Q: What chemical problem does this site pose for a binder?

A: It is a mixed surface. Helices present leucines, an isoleucine and other nonpolar side chains, but serine, threonine, asparagine, glutamine and arginine lie among them, and a nearby loop adds an aspartate. A binder has to cover the nonpolar parts without stranding polar groups, its own or the target's. The target is a STAS domain-containing protein from Streptomyces, and the binder is a nanobody, a single antibody domain that makes contact largely through three loops, CDR1 to CDR3.

Q: These are the two chains at the start, each numbered straight along the sequence shown.
Target: MDASSEDRPRGDVGFRQDGEGPVGVQYAAGGAWVIAARGDLDLTSLPPLDAALTAASAEHSQVILDVSGVTFGDSAFLNLMLRVHQNADLRVARPQPQLRRLLEITGADQVLDVRDDLDAVPRP
Starting nanobody: EVQLVESGGGLVQAGGSLRLSCVASGIIIEENNLAWYRQPPGNERDWVATIFDHSTLYADSVKGRFTVSRDNAKNTLYLQMNSLEPEDTATYYCWDIWNKIWGQGTLVTVSS

Predicted structure:
């Protein structure tokens, strides 16, 4: 049992605790908002991630979605990412090989900014 | 057995239009991600468009000229190609991402 209680007065102050389900930690970095995602992402598991991405895209011009923990994504996940990208510049960071291939064969990688690292600071 | 059968290819002059069809069996087109690819002579297959539930993605080279649609009653995917250019000459393929099935292709030749 972890006795440490983290009492964060503002949930949007550049860091958000890891919750349950598909949304991991969230934090501000280099002018972008970073959201970690994990697990198998489909219509049944996506609503919390949808809410997090929608909120982030309304407040930040760049959102970085760290997908290193995503083991599966289907068309529902692709549709979510594309819809968020209409409202903000969405970077998809660290896709596992299956997701990277899905992004390639659907052409989504030609619309989304897909990167192998989680680097929130631009590298000239 | 999943099958995709393309048709509608042919010879057309630059500036013309063609509509390609991809008839599916063994899957329900409405429930699947389908894509159009094309293979220019002597080259690799290039992505053209992908249809999702609420959006369709297009390669930059075809945006504004090509439109994907579905007829769910006929289980058929369409590619409407307008303002065709010689660079659009290719064999066009329908691709089922989930089942990893290609159609046989249909040849489009755009003459200058």
């Amino acid at each position: 049992m972890d006795a440490s209680s983290e009492d964060r007065p503002r949930g949007d102050v550049g860091f958000r605790q890891d919750g349950e389900g598909p949304v991991g930690v969230q934090y501000a970095a280099g002018g972008a908002w970073v959201i970690a995602a994990r697990g198998d992402l489909d219509l049944t598991s996506l609503p919390p991630l949808d809410a997090a991405l929608t909120a982030a895209s309304a407040e930040h011009s760049q959102v970085i979605l760290d997908v290193s923990g995503v083991t599966f994504g289907d068309s529902a996940f692709l549709n979510l990412m594309l819809r968020v990208h209409q409202n903000a510049d969405l970077r998809v960071a660290r896709p596992q090989p299956q997701l990277r291939r899905l992004l390639e064969i659907t052409g989504a990688d030609q619309v989304l900014d897909v990167r192998d690292d989680l680097d929130a600071v631009p590298r000239p | 057995e999943v099958q995709l059968v393309e048709s509608g290819g042919g010879l057309v002059q630059a500036g013309g239009s063609l509509r390609l069809s991809c008839v599916a069996s063994g899957i329900i087109i409405e429930e699947n991600n389908l894509a159009w690819y094309r293979q220019p002579p002597g080259n690799e297959r290039d992505w053209v468009a992908t249809i999702f539930d609420h959006s369709t993605l297009y390669a930059d080279s075809v945006k504004g000229r090509f439109t994907v649609s579905r007829d769910n009653a006929k289980n058929t995917l369409y590619l409407q190609m307008n303002s065709l250019e010689p660079e659009d000459t290719a064999t066009y393929y329908c691709w089922d991402i989930w089942n990893k099935i290609w159609g046989q292709g249909t040849l489009v030749t755009v003459s200058s």
How does the nanobody sit on the target, and how firm is that knowledge?

A: Every structure and every verdict on stability here is a computer prediction; no binding has been measured. In the starting model, the binder's Thr50, Phe52 and Leu57 in CDR2 and Ile97 in CDR3 cover the target's Leu78, Leu82, Ile105, Thr106 and Ala108. The side chains of the binder's framework residues Tyr37 and Trp47 hydrogen-bond to the target's backbone at Ile105 and Thr106. Each round changes the template, the best design so far.

Q: The opening round combines three mutations: isoleucine in place of Asn33, glycine in place of Asp53 and phenylalanine in place of Ser55. The binder's Asn33 packs against the target's Ser75, Asp53 only grazes Asn79, and Ser55 makes slight contact with Asn79 and Leu82. What happens?

A: The trio is predicted to stabilize the complex, and it becomes the template. The binder's Phe55 now packs against the target's Asn79, Leu82 and Arg83, Ile33 stays on Ser75, and Gly53 has no steady contact. The larger nonpolar surface at position 55 probably helps, but the three changes can't be credited separately.

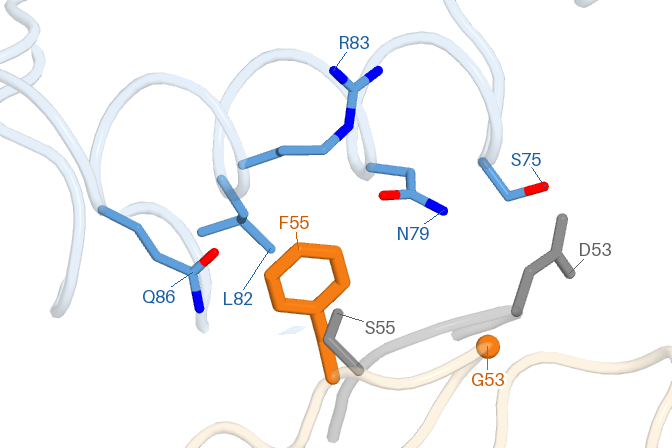
Close-up of phenylalanine in place of Ser55 and glycine in place of Asp53, with the old side chains gray, the new ones orange and the target's Ser75, Asn79, Leu82, Arg83 and Gln86 blue. In every panel, a dashed line is a polar contact in that particular model; a bond that most other predictions lack is treated as absent in the text.

Q: Next is alanine in place of Thr50. The binder's Thr50 packs on the target's Thr106, and its side chain hydrogen-bonds to the backbone there. Does the complex tolerate the change?

A: No, this mutation is predicted to destabilize the complex strongly, so the template stands. The model no longer places the binder reliably, leaving no new contacts to read. Alanine has no hydroxyl, so the likely cost is the lost hydrogen bond to the target's Thr106.

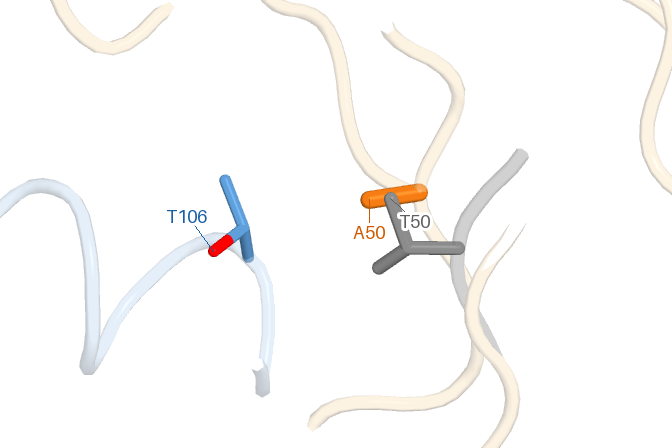
Close-up of alanine in place of Thr50, with the target's Thr106.

Q: Now valine replaces Phe52, a CDR2 residue that packs on the target's Leu78, Asn79 and Leu82. How does the smaller side chain fare?

A: It is predicted to stabilize the complex, and Val52 joins the template. The binder's Val52 touches only the target's Leu78, while the binder's Trp98 gains contact with Asp74. Fewer contacts at position 52 don't explain a gain by themselves; perhaps the smaller nonpolar side chain simply fits with less crowding.

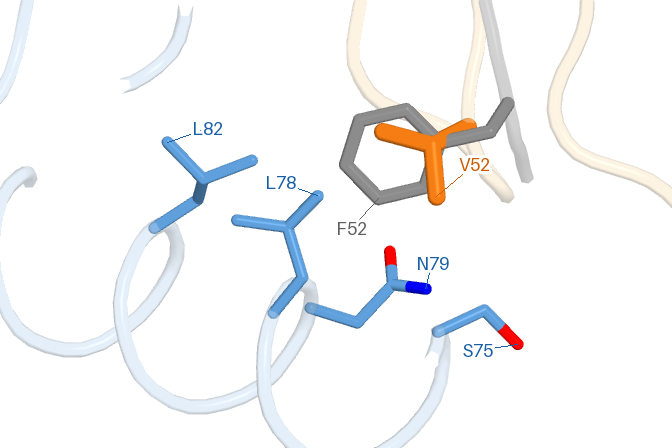
Close-up of valine in place of Phe52, with the target's Ser75, Leu78, Asn79 and Leu82.

Q: In CDR3, this round puts tyrosine in place of Trp98, which packs on the target's Phe72 and Asp74. Is one aromatic as good as another?

A: Not in this model: the mutation is predicted to destabilize the complex, and Trp98 stays. The binder's Tyr98 keeps the target's Asp74 and its side chain gains a hydrogen bond to the backbone of Ser75, but it loses Phe72. That lost nonpolar contact may outweigh the new hydrogen bond.

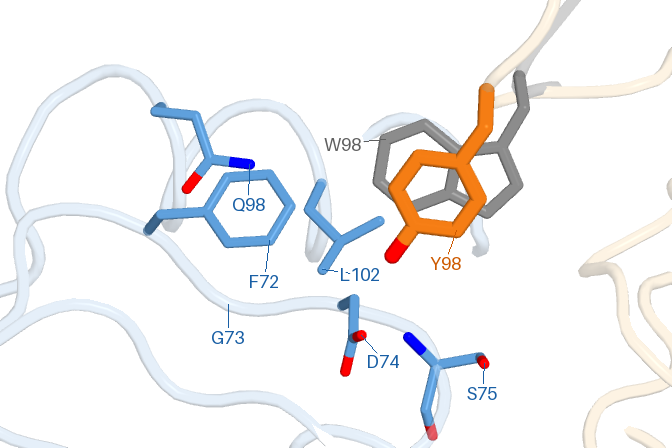
Close-up of tyrosine in place of Trp98, with the target's Phe72, Gly73, Asp74, Ser75, Gln98 and Leu102.

Q: Three mutations arrive together here: phenylalanine in place of Ile33, asparagine in place of Thr50 and phenylalanine in place of Ile97. The binder's Ile33 packs on the target's Ser75 and Thr106, Thr50 holds Thr106 by packing and a hydrogen bond, and Ile97 packs on Ile105 and Thr106. What is the result?

A: Together they are predicted to destabilize the complex strongly, and none is kept. The binder's placement becomes unreliable, so its new contacts can't be described. Two bulkier aromatics and a changed polar group all meet near the target's Thr106, and crowding is a plausible cause, but this round can't say which mutation does the damage.

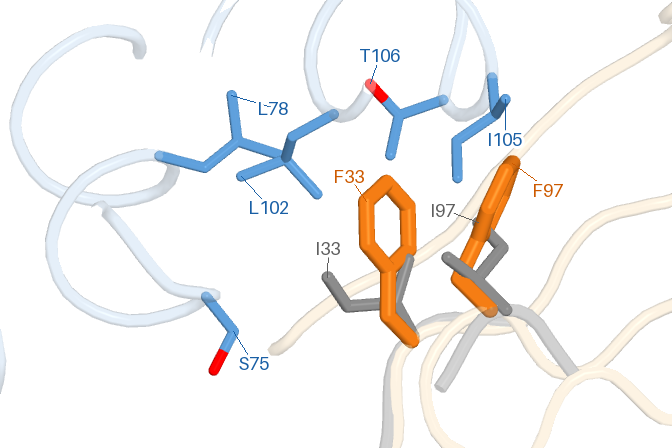
Close-up of phenylalanine in place of Ile33 and Ile97, laid onto the earlier design's pose, with the target's Ser75, Leu78, Leu102, Ile105 and Thr106.

Q: Consider arginine in place of Phe55. In the template, the binder's Phe55 packs on the target's Leu82, Arg83 and Gln86. Can a long, charged side chain take over?

A: The prediction is a strongly destabilized complex, so Phe55 remains. No dependable arrangement of the two chains emerges. Arginine would bring a positive charge to a nonpolar contact beside the target's own Arg83, which probably repels it.

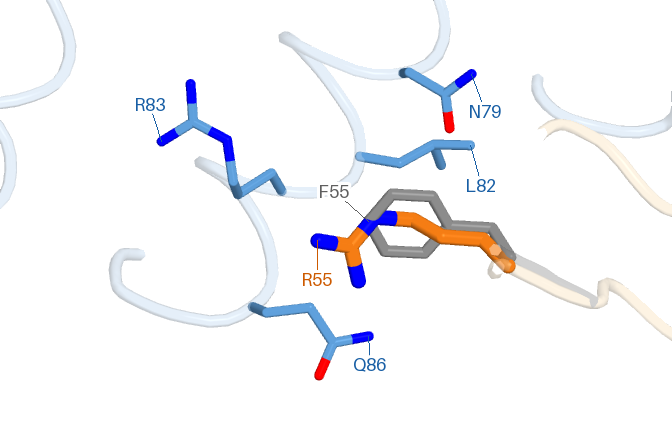
Close-up of arginine in place of Phe55, with the target's Asn79, Leu82, Arg83 and Gln86.

Q: Further along CDR2, threonine replaces Leu57, which packs on the target's Leu82, Ala108 and Val111. What does the polar side chain do?

A: It is predicted to destabilize the complex strongly, and the template keeps Leu57. The model offers no trustworthy interface for the variant. Threonine is shorter and more polar than leucine, a likely mismatch for the target's nonpolar trio.

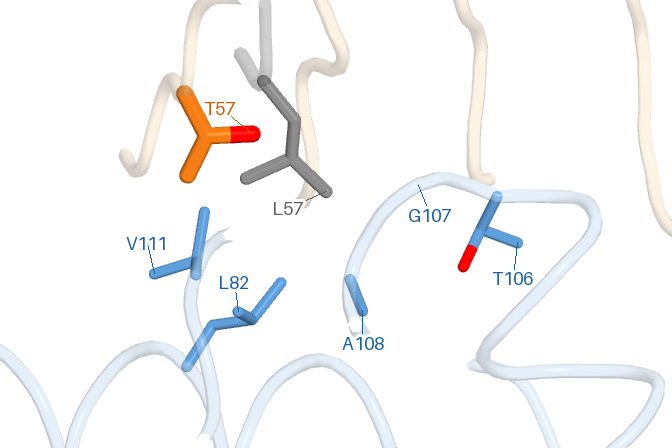
Close-up of threonine in place of Leu57, with the target's Leu82, Thr106, Gly107, Ala108 and Val111.

Q: Position 50 returns with tyrosine in place of Thr50, which still packs on the target's Thr106 and hydrogen-bonds to its backbone. Tyrosine also carries a hydroxyl, so is that enough?

A: Apparently not; the mutation is predicted to destabilize the complex strongly, and Thr50 stays. Again the binder has no settled position in the model. Tyrosine is much larger than threonine, so it probably doesn't fit the space facing the target's Thr106.

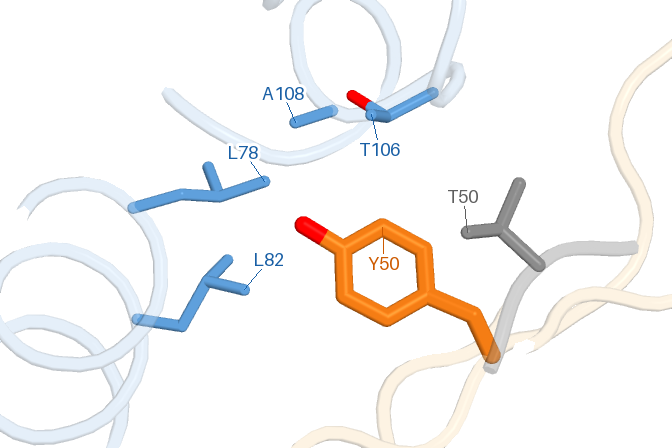
Close-up of tyrosine in place of Thr50, with the target's Leu78, Leu82, Thr106 and Ala108.

Q: How about methionine in place of Phe55, the binder residue resting on the target's Leu82, Arg83 and Gln86?

A: This mutation is predicted to destabilize the complex, though not drastically, and it isn't carried forward. The binder's Met55 packs on the same target residues as Phe55 did, so the contact list doesn't explain the loss. The flat aromatic ring may suit this patch better than a flexible chain.

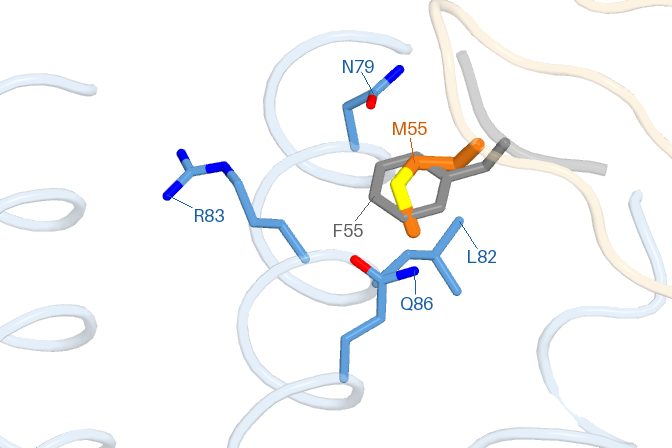
Close-up of methionine in place of Phe55, with the target's Asn79, Leu82, Arg83 and Gln86.

Q: This round moves to CDR3, with aspartate in place of Lys100. The binder's Lys100 has no steady contact with the target. Can such a position matter?

A: It is predicted to stabilize the complex, and Asp100 enters the template. The new side chain makes no steady contact with the target either. The mutation reverses a charge, but the contacts don't show why that helps.

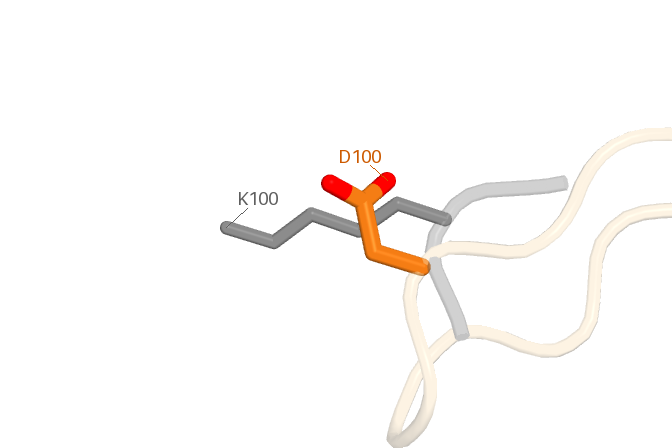
Close-up of aspartate in place of Lys100, where no target residue is close enough to be drawn.

Q: Histidine now takes the place of Val52, which packs on the target's Leu78. Does a side chain able to hydrogen-bond do better?

A: It is predicted to destabilize the complex strongly, so Val52 is retained. Yet the binder's His52 packs on the target's Ser75, Leu78 and Asn79, and its side chain hydrogen-bonds to the backbone of Ser75 and to Asn79. More contacts here come with a worse prediction; the cost of placing a polar ring against the target's leucine is one possible reason.

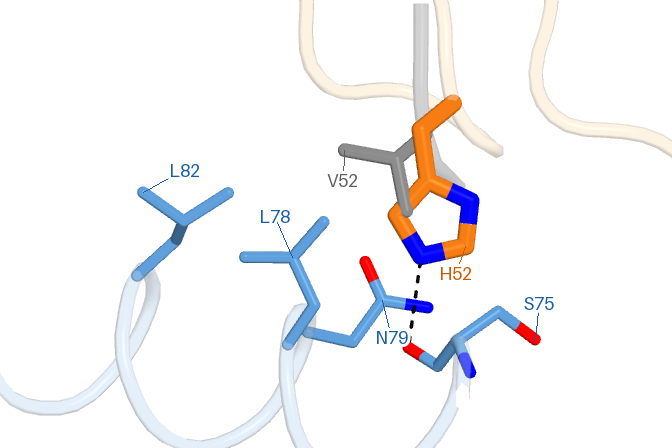
Close-up of histidine in place of Val52, with the target's Ser75, Leu78, Asn79 and Leu82.

Q: Nearby, glutamate replaces His54, which makes only marginal contact with the target's Asn79. What changes?

A: Almost nothing: the mutation is predicted to leave the complex about as stable as before, and the template keeps His54. The binder's Glu54 also makes only marginal contact with the target's Asn79. With so little touching on either side of the swap, a neutral result is unsurprising.

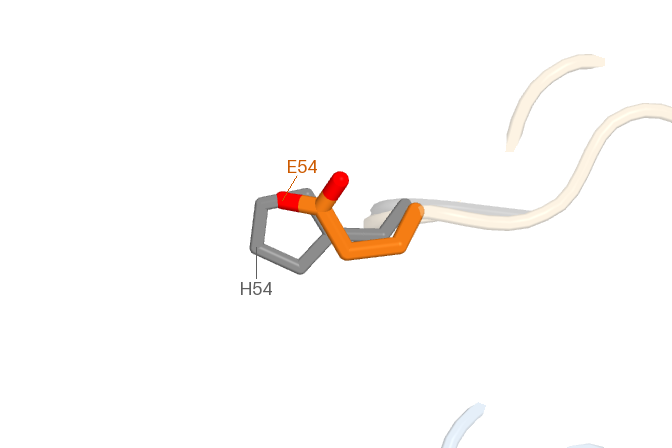
Close-up of glutamate in place of His54, where no target residue is close enough to be drawn.

Q: Position 55 comes up again, with valine in place of Phe55 and its packing on the target's Leu82, Arg83 and Gln86. Is a small nonpolar side chain sufficient?

A: The smaller side chain is predicted to destabilize the complex, and Phe55 stays. The binder's Val55 reaches only the target's Leu82, losing Arg83 and Gln86. Valine is probably too small to cover this patch.

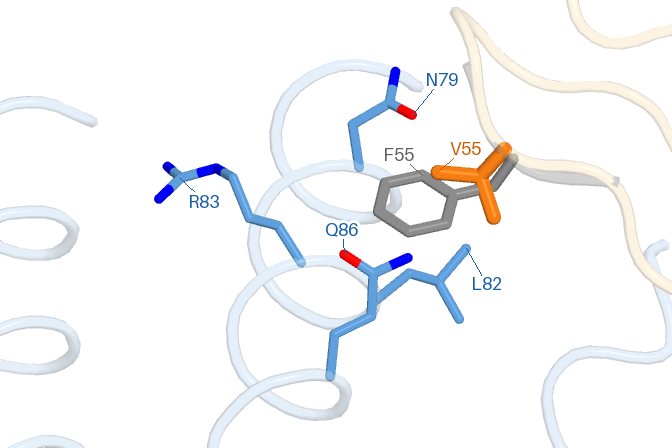
Close-up of valine in place of Phe55, with the target's Asn79, Leu82, Arg83 and Gln86.

Q: Leucine in place of Ile97 is a subtle mutation in CDR3. The binder's Ile97 packs on the target's Ile105 and Thr106. Does moving a branch matter?

A: It does in the prediction, which has the mutation destabilize the complex; Ile97 remains. The binder's Leu97 still packs on the target's Ile105 but loses Thr106. The two side chains are equally nonpolar and alike in size, so the difference in shape is the likely cause.

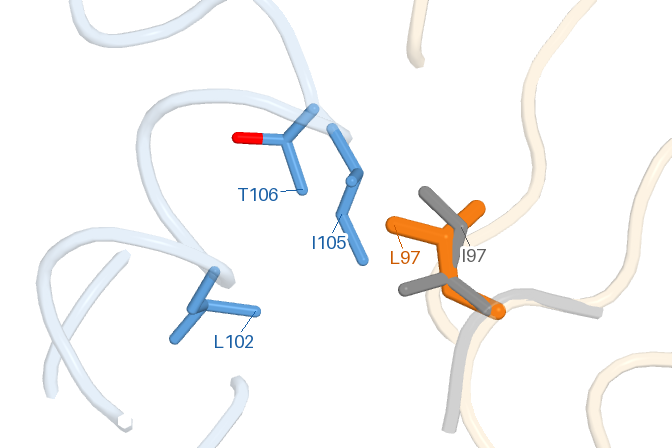
Close-up of leucine in place of Ile97, with the target's Leu102, Ile105 and Thr106.

Q: Trp98 is revisited with methionine in its place. The tryptophan packs on the target's Phe72 and Asp74. Does losing the aromatic ring hurt?

A: No, methionine is predicted to stabilize the complex, and Met98 becomes part of the template. The binder's Met98 packs on both the target's Phe72 and Asp74. A flexible nonpolar chain can evidently keep the Phe72 contact in the model, which may be what counts here.

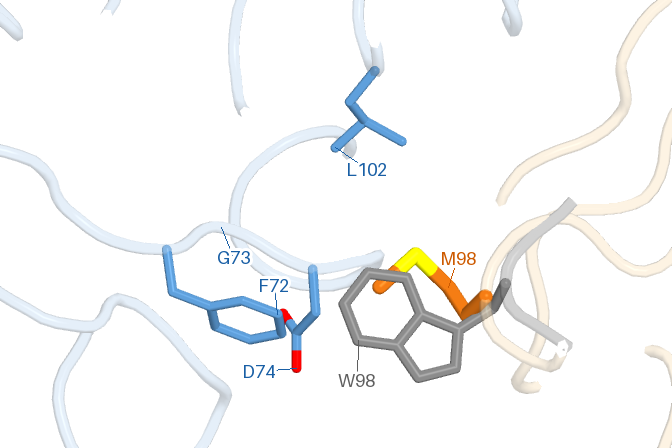
Close-up of methionine in place of Trp98, with the target's Phe72, Gly73, Asp74 and Leu102.

Q: Another CDR2 trio follows: isoleucine in place of Thr50, proline in place of Val52 and phenylalanine in place of His54. The binder's Thr50 packs on the target's Thr106 and hydrogen-bonds to its backbone. Val52 packs on Ser75 and Leu78, with a hydrogen bond from its own backbone to Asn79, while His54 barely reaches Asn79. How does the trio fare?

A: The combination is predicted to destabilize the complex strongly, and the template is unchanged. The variant's interface can't be read with any confidence. Isoleucine lacks the hydroxyl that threonine uses, a likely contributor, but the three effects can't be separated.

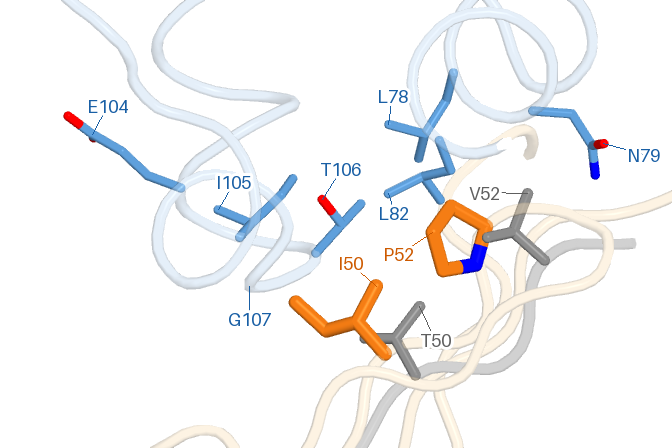
Close-up of proline in place of Val52 and isoleucine in place of Thr50, laid onto the earlier design's pose, with the target's Leu78, Asn79, Leu82, Glu104, Ile105, Thr106 and Gly107.

Q: Which design stands as the overall best?

A: It is the template with Ile33, Val52, Gly53, Phe55, Met98 and Asp100, predicted to be far more stable in complex than the start.
Final nanobody: EVQLVESGGGLVQAGGSLRLSCVASGIIIEENILAWYRQPPGNERDWVATIVGHFTLYADSVKGRFTVSRDNAKNTLYLQMNSLEPEDTATYYCWDIMNDIWGQGTLVTVSS

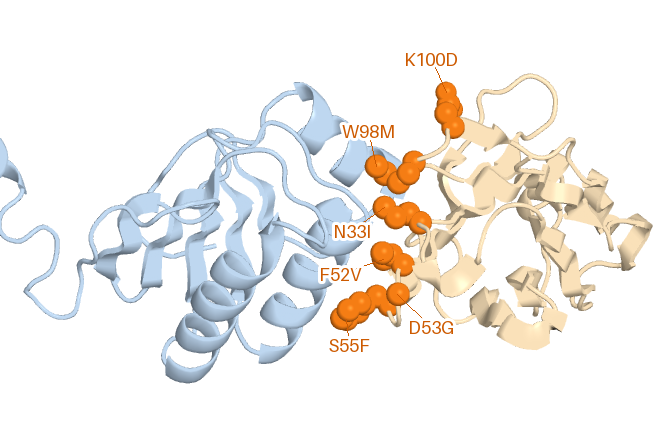
The whole final complex, with the target pale blue, the binder pale orange and the side chains that differ from the start shown as orange spheres.

Q: What, then, does this target want from a binder?

A: The predictions favor a nonpolar surface with a few well-placed hydrogen bonds. At the binder's position 50, keep threonine: it is small and its hydroxyl serves the backbone of the target's Thr106. Alanine and tyrosine each fail there alone; asparagine and isoleucine fail only in company.

At position 55, phenylalanine suits the target's Leu82, Arg83 and Gln86. Methionine and valine are weaker choices in the model, and arginine is much worse. Position 57 wants leucine against the target's Leu82 and Ala108, not threonine.

Position 52 favors compact, nonpolar valine over phenylalanine, and histidine is best avoided despite its extra hydrogen bonds. Proline there is doubtful, having been tried only within a failing trio. At position 97, isoleucine covers the target's Ile105 and Thr106 better than leucine. At position 98, methionine is preferred, and tyrosine, which loses the target's Phe72, is not.

Some advice stays tentative. Isoleucine at position 33 and glycine at position 53 arrive in a helpful group, so their own shares are unknown. Aspartate at position 100 is favored without a visible contact to explain it, and position 54 accepts histidine or glutamate equally. The framework's Tyr37 and Trp47 keep their hydrogen bonds to the target's backbone in the final model, a reason to preserve them, though no round tests either. Above all, the predictions favor contacts of the right kind over simply having more of them.